Interviewer: A lysine between two methionines carries the biotin in our target, the biotin carboxyl carrier protein of bacterial acetyl-CoA carboxylase.

The target sequence is: MGTFYAASAPDAAPFVQVGDHVKKGQTVCLMEAMKMMNEVQAPCDCVIEEILQEDGALVSFGEPLLRYREG

The starting nanobody is: QVQLQESGGGLVQAGGSLRLSCAASGTVSNIQLAGWYRQAPGKEREFVAAINRGGSTNYADSVKGRFTISRDNAKNTVYLQMNSLKPEDTAVYYCAVLGTDTGEGVIADYWGQGTQVTVSS

Here is the predicted structure of the unmutated complex.
Amino acid sequence: MGTFYAASAPDAAPFVQVGDHVKKGQTVCLMEAMKMMNEVQAPCDCVIEEILQEDGALVSFGEPLLRYREG
Amino acid sequence: QVQLQESGGGLVQAGGSLRLSCAASGTVSNIQLAGWYRQAPGKEREFVAAINRGGSTNYADSVKGRFTISRDNAKNTVYLQMNSLKPEDTAVYYCAVLGTDTGEGVIADYWGQGTQVTVSS
């Protein structure tokens, strides 16, 4: 369980939008969880298909953050 | 569906040691953050330890110096070494990870079903 952030700051542009091509290692969101702030990175070169949480949302375990398609 | 499998729990005398393991299923990869929580009977689940992608760790004060979290990225496995165990460490220990289900193309938080640790006097 933690807090999802779509951008680095409240007034900053989102890290990604649906349809974006991202490279492996590119930051796609932040998660504040387990008393740590964590950059969540793309696992591969991929296209963002869905962003399943809103900025500032509290996310329960098992709830997805993003969906992607490799390529 | 992502599955986390905890193991290594059991009954141990005070002062003893146990090592917990948490293995992610074959479709889970790229563990971004992993950690352990525990829940004793009649108490709320509490944070125990965490380790991130870069190897930075965080521990609850009650376990600092006695417990060590580690990870083996090649095996997609997270460990909790518990030394100098006390009766108050008795609880169900839950593994939690933020990672990727490559079979579904999803990044999410996951957690396991727990493993019992019982420390006797």

How should we read the comparisons?

Designer: All structures and binding changes are computed, with no measurement confirming them. Each variant mutates the current lead, initially the starting nanobody, and is compared with it. Numbering is sequential along each chain, without an antibody scheme.

Interviewer: Does Asp101Arg with Tyr110Asp make it bind better?

Designer: No, predicted binding stays about the same. In CDR3, residue 101 trades a light touch on target Tyr68 for a hydrogen bond to target Gly62's backbone, while residue 110 remains peripheral.

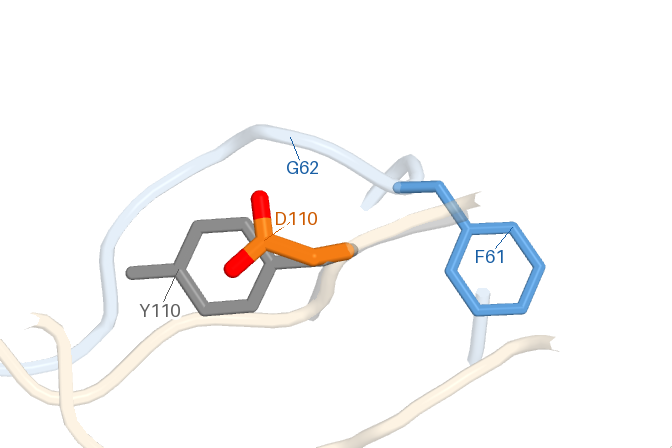
Tyr110Asp beside target Phe61 and Gly62, with the old side chain gray, the new one orange and target residues blue. Each close-up shows one of several predicted models, with close polar atoms joined by dashes; only those that persist from model to model count as bonds in the text.

Interviewer: How would Gln32Lys, Gly35Leu and Leu98Ile fare?

Designer: Likely far worse. Originally, the nanobody's Gln32 bonds to target Gln41's backbone, Gly35 grazes target Met34, and Leu98 rests against target Met31. The variant cannot be placed reliably, so its contacts offer no explanation.

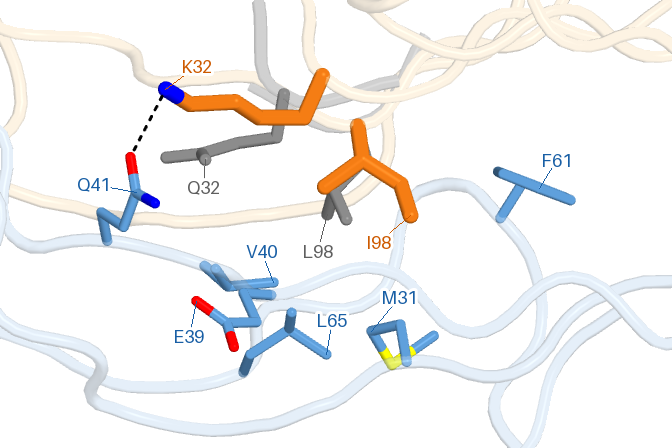
Gln32Lys and Leu98Ile with target Met31, Val40 and Gln41.

Interviewer: Do Asn58Ile, Leu98Tyr and Gly105Ala improve affinity?

Designer: No, predicted affinity drops. The tyrosine keeps target Met31 and adds target Met1, Ala33 and Met34, and the other new side chains also gain packing. However, binder Ala96 loses target Phe61 and binder Thr100 loses target Tyr68, suggesting that added bulk displaces CDR3.

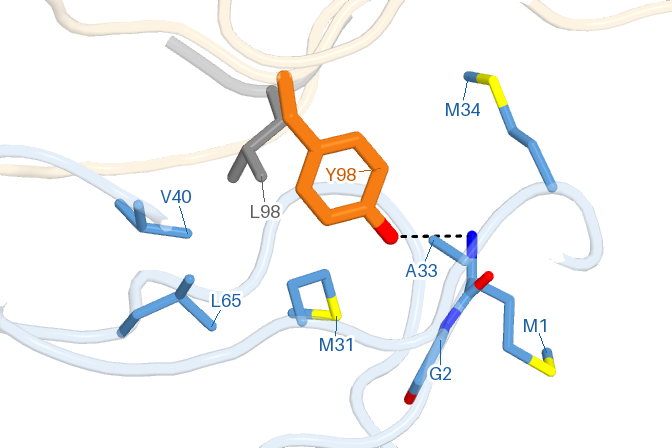
Leu98Tyr among target Met1, Met31, Ala33 and Met34.

Interviewer: Do Thr102Ser, Val106Ile and Ile107Leu strengthen binding?

Designer: No, modelled binding holds about level. Residue 106 loses its packing against target Arg67, and residue 107 exchanges target Tyr68 for packing against target Leu65 and Leu66. Its backbone bonds to those leucines survive, which may explain the tolerance.

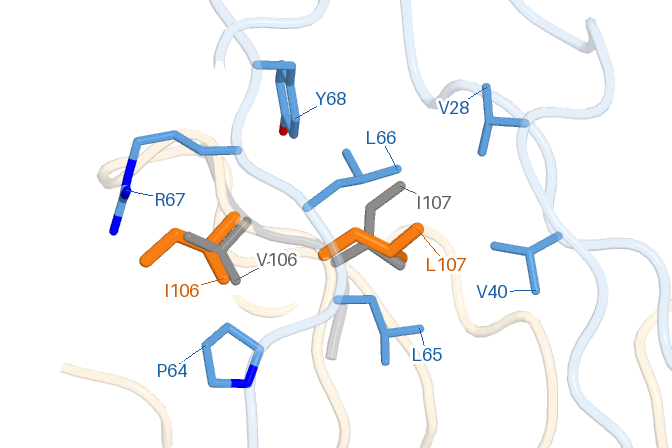
Ile107Leu and Val106Ile with target Val40 and Pro64 through Tyr68.

Interviewer: Were the nanobody to carry Leu33Val and Arg53Leu, how would it compare?

Designer: Likely on par. The shorter CDR1 side chain gives up target Ala33 but retains target Met34 and Asn38. In CDR2, residue 53 only brushes target Gln41 either way.

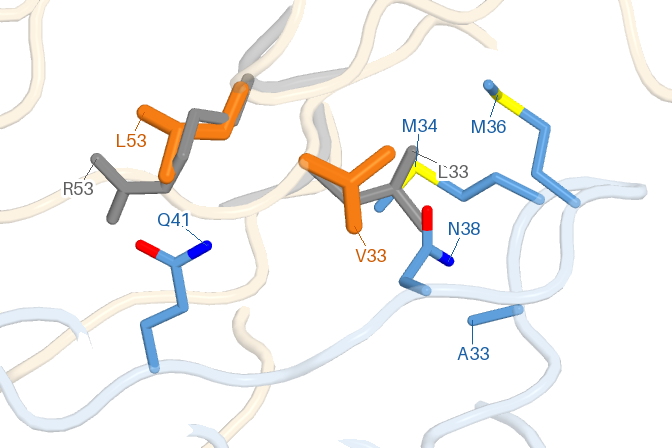
Leu33Val and Arg53Leu near target Ala33, Met34, Asn38 and Gln41.

Interviewer: Is affinity higher with Asn52Phe, Asp101Arg and Gly105Ala?

Designer: No, computed affinity falls. The phenylalanine adds target Asn38 to an existing Met36 contact, and the alanine adds packing against target Tyr68, but the arginine finds no stable partner. Binder Ala96 and Asp109 both lose target Phe61, a plausible cost.

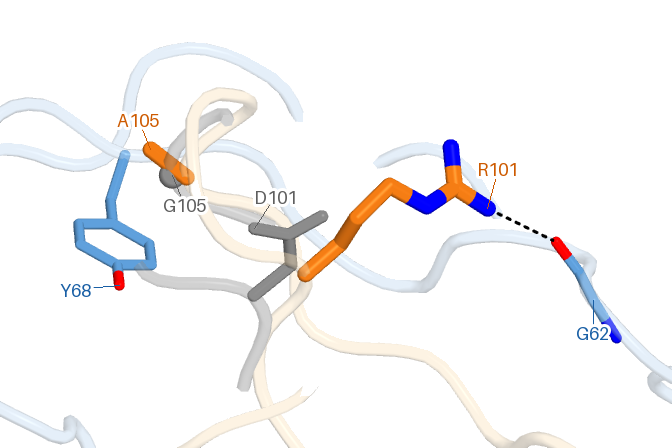
Gly105Ala and Asp101Arg with target Gly62 and Tyr68.

Interviewer: Do Glu104Arg and Asp109Ile make it bind better?

Designer: Yes, predicted binding goes up, and this becomes the current lead. Like the aspartate, binder Ile109 lies against target Phe61 and pairs backbones with target Gly62. A hydrophobic side chain probably suits that aromatic ring better than a charge. Residue 104 still only skims target Arg67, but neither mutation can be credited alone.

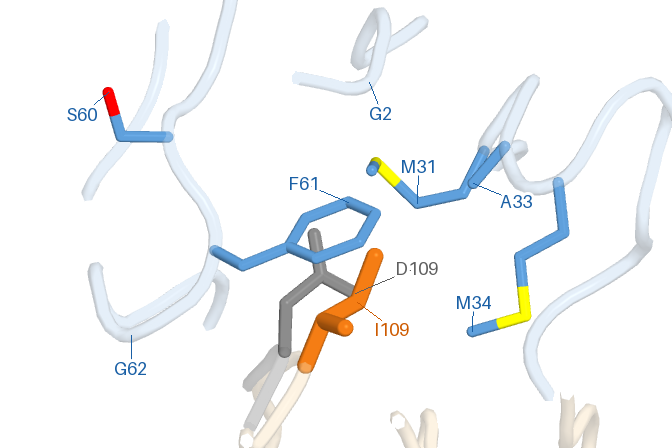
Asp109Ile beside target Phe61 and Gly62.

Interviewer: How would Ala50Tyr, Arg53Leu and Gly105Tyr fare against that lead?

Designer: Likely far worse. Binder Tyr105 gains packing against target Tyr68, but residue 50 moves from target Met34 to Met36. Binder Leu33 loses target Ala33 and Met34, and binder Asn52 loses target Met36. The ring at 50 may crowd the methionine-rich turn.

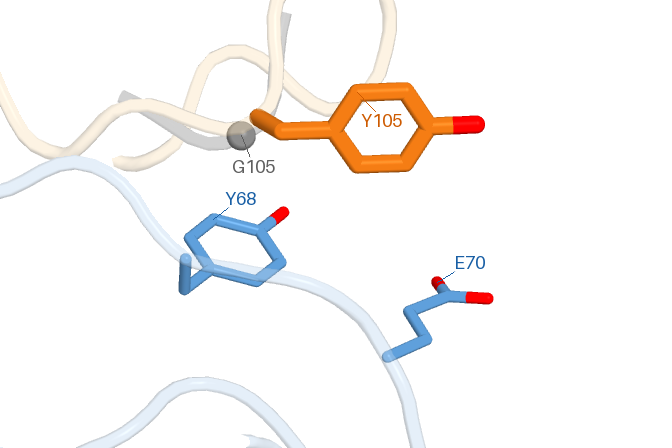
Gly105Tyr beside target Tyr68 and Glu70.

Interviewer: Do Ala34Phe, Arg53Asn and Val106Leu raise affinity?

Designer: No, expected affinity declines. Binder residue 34 still hardly meets target Met34, and residue 106 keeps target Pro64 and Arg67. Residue 53 loses its faint contact and binder Leu33 loses target Ala33, but these shifts give no clear cause.

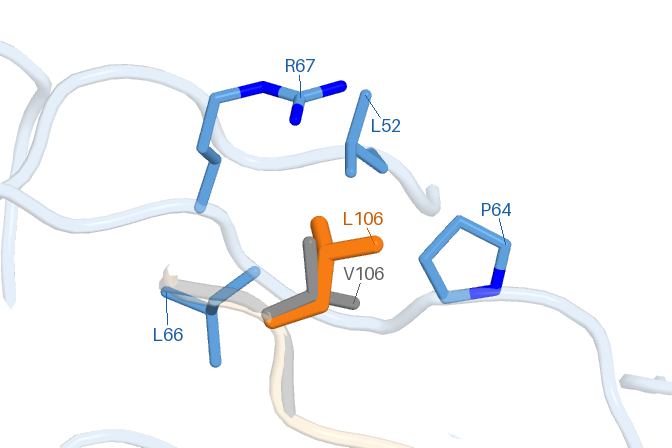
Val106Leu near target Pro64 and Arg67.

Interviewer: Is binding better with Leu33Asn, Ile107Ser and Ala108His?

Designer: No, it is predicted to be much weaker. The asparagine hydrogen-bonds to target Asn38, the serine to target Tyr68, and the histidine presses against target Gly62 and Pro64. Yet residue 107 loses target Val40, and binder Gln32 loses its bond to target Gln41. New polar contacts seem a poor substitute for hydrophobic bulk here.

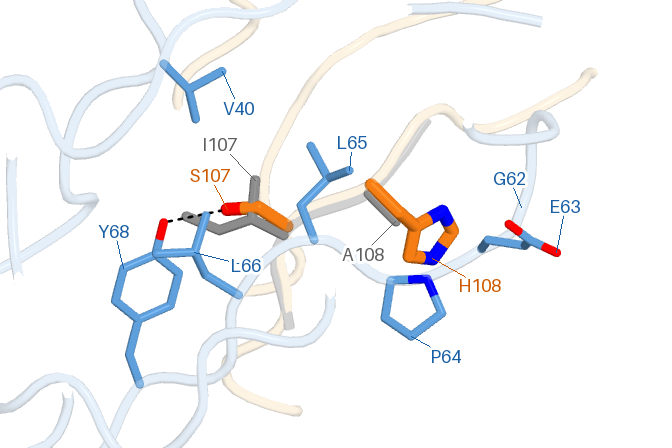
Ile107Ser and Ala108His with target Val40, Gly62, Pro64 and Tyr68.

Interviewer: How would Gly35Ala with Ala96Thr compare?

Designer: Likely worse. Both enlarged residues now sit against target Met34, while binder Ala50 loses that contact and the nanobody's framework Tyr37 loses target Met34 and Phe61. Even small additions may wedge this region apart.

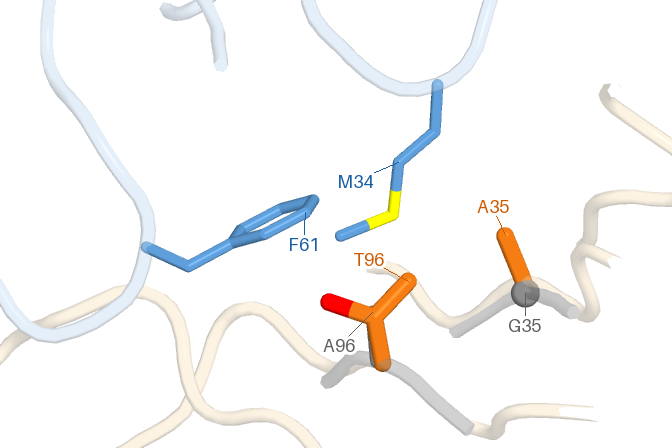
Ala96Thr and Gly35Ala beside target Met34 and Phe61.

Interviewer: Do Gln32Trp and Arg104Gln improve affinity?

Designer: No, predicted affinity is roughly steady. The tryptophan retains packing with target Val40 and Gln41 and still hydrogen-bonds to the latter. Residue 104 stays marginal, suggesting that arginine is not essential there.

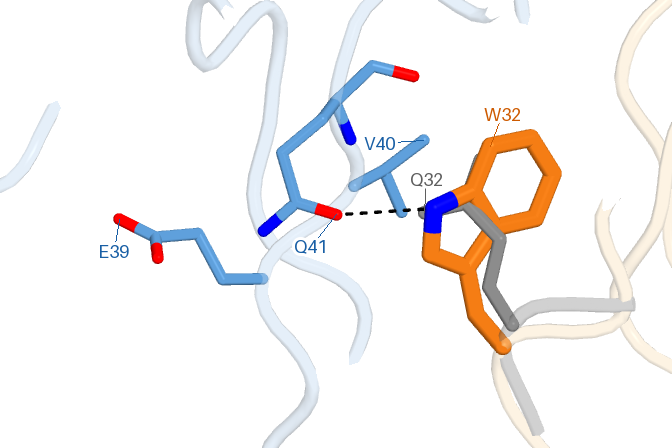
Gln32Trp alongside target Glu39, Val40 and Gln41.

Interviewer: Do Leu98Tyr and Val106Tyr strengthen binding?

Designer: No, modelled binding falls sharply. Residue 98 goes from light contacts to firm packing against target Met31, and residue 106 adds target Leu52. Binder Tyr37 loses target Phe61, so the rings may be disturbing the surrounding fit.

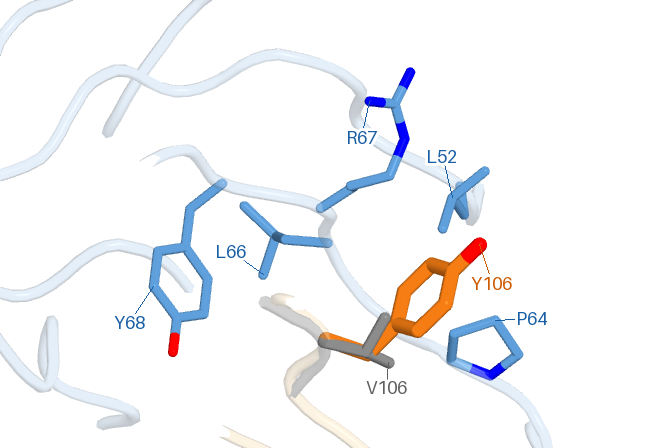
Val106Tyr with target Leu52, Pro64 and Arg67.

Interviewer: Where would Gln32Leu, Ile107Val and Ile109Val leave it?

Designer: Likely behind the current lead. Leucine cannot make the glutamine's side-chain hydrogen bond to target Gln41, and residue 107 trades packing with target Tyr68 for Leu66. Residue 109 keeps its partners, so the other two changes look the likelier causes.

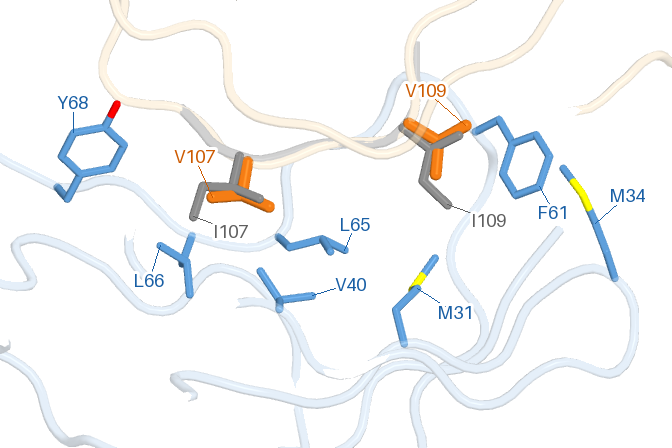
Ile107Val and Ile109Val with target Val40, Phe61, Leu66 and Tyr68.

Interviewer: Does affinity rise with Asn58Trp, Ile107Val and Ala108His?

Designer: No, computed affinity drops. The tryptophan replaces a hydrogen bond to target Lys35's backbone with packing, the valine loses target Val40 and Tyr68, and the histidine meets target Gly62. Binder Tyr37 and Phe47 lose target Met34 and Lys35 respectively, perhaps through crowding.

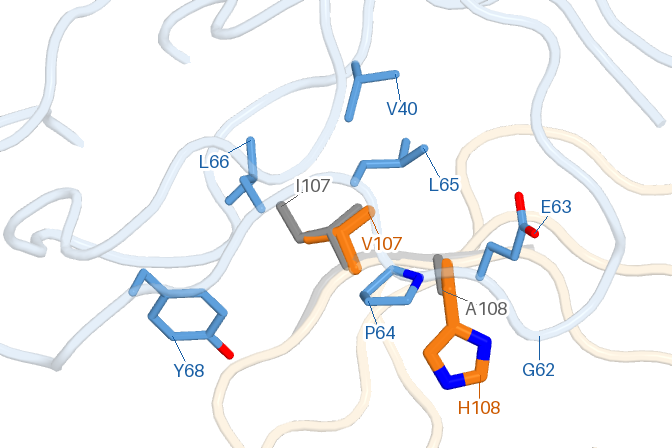
Ile107Val and Ala108His near target Val40, Gly62, Leu66 and Tyr68.

Interviewer: Do Asn52Ser, Asn58Thr and Thr102Arg make it bind better?

Designer: Yes, predicted binding improves, making this the current lead. Both CDR2 residues ease away from target Met36, and the threonine rests against target Lys35 instead of bonding to its backbone. Residue 102 still just grazes target Tyr68, while target Val40 passes from binder Ile107 to Leu98. These contacts do not clearly explain the gain.

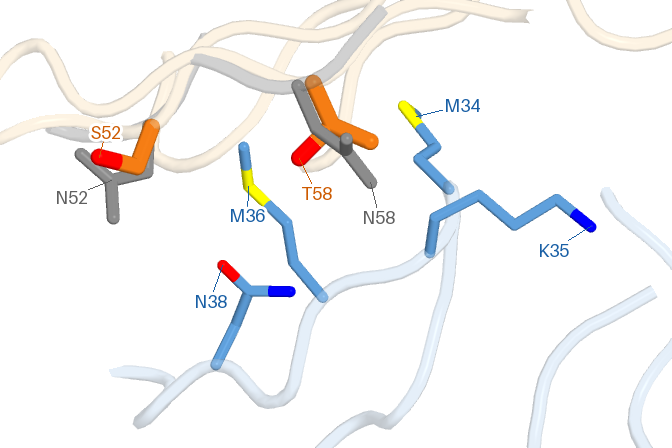
Asn58Thr and Asn52Ser beside target Lys35, Met36 and Asn38.

Interviewer: Which design is best overall?

Designer: That one, predicted to bind far better than the starting nanobody. It carries Asn52Ser, Asn58Thr, Thr102Arg, Glu104Arg and Asp109Ile.

Its sequence is: QVQLQESGGGLVQAGGSLRLSCAASGTVSNIQLAGWYRQAPGKEREFVAAISRGGSTTYADSVKGRFTISRDNAKNTVYLQMNSLKPEDTAVYYCAVLGTDRGRGVIAIYWGQGTQVTVSS

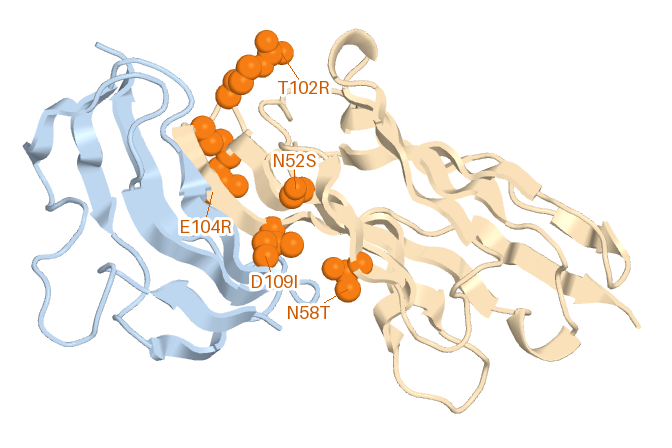
The final complex, with the target pale blue, the nanobody pale orange and side chains that differ from the start as orange spheres.

Interviewer: What does this target want from a binder?

Designer: The predictions favor a CDR3 whose backbone at 105, 107 and 109 pairs with target Tyr68, Leu65, Leu66 and Gly62, with isoleucine or leucine at 107 and probably isoleucine at 109. They favor surrounding target Met34 and Phe61 with the nanobody's aromatic Tyr37, Phe47 and Trp111, an aliphatic residue at 33, and small residues at 35, 50 and 96. A hydrogen-bond donor at binder position 32 and compact polar residues at 52 and 58 also fit.

They disfavor variants with tyrosine at binder position 98, serine or valine at 107, histidine at 108, or a replacement for Gly105. Because the mutations come in groups, each preference is an inference. The recurring warning is against gaining contacts at the expense of existing packing around target Met34 and Phe61.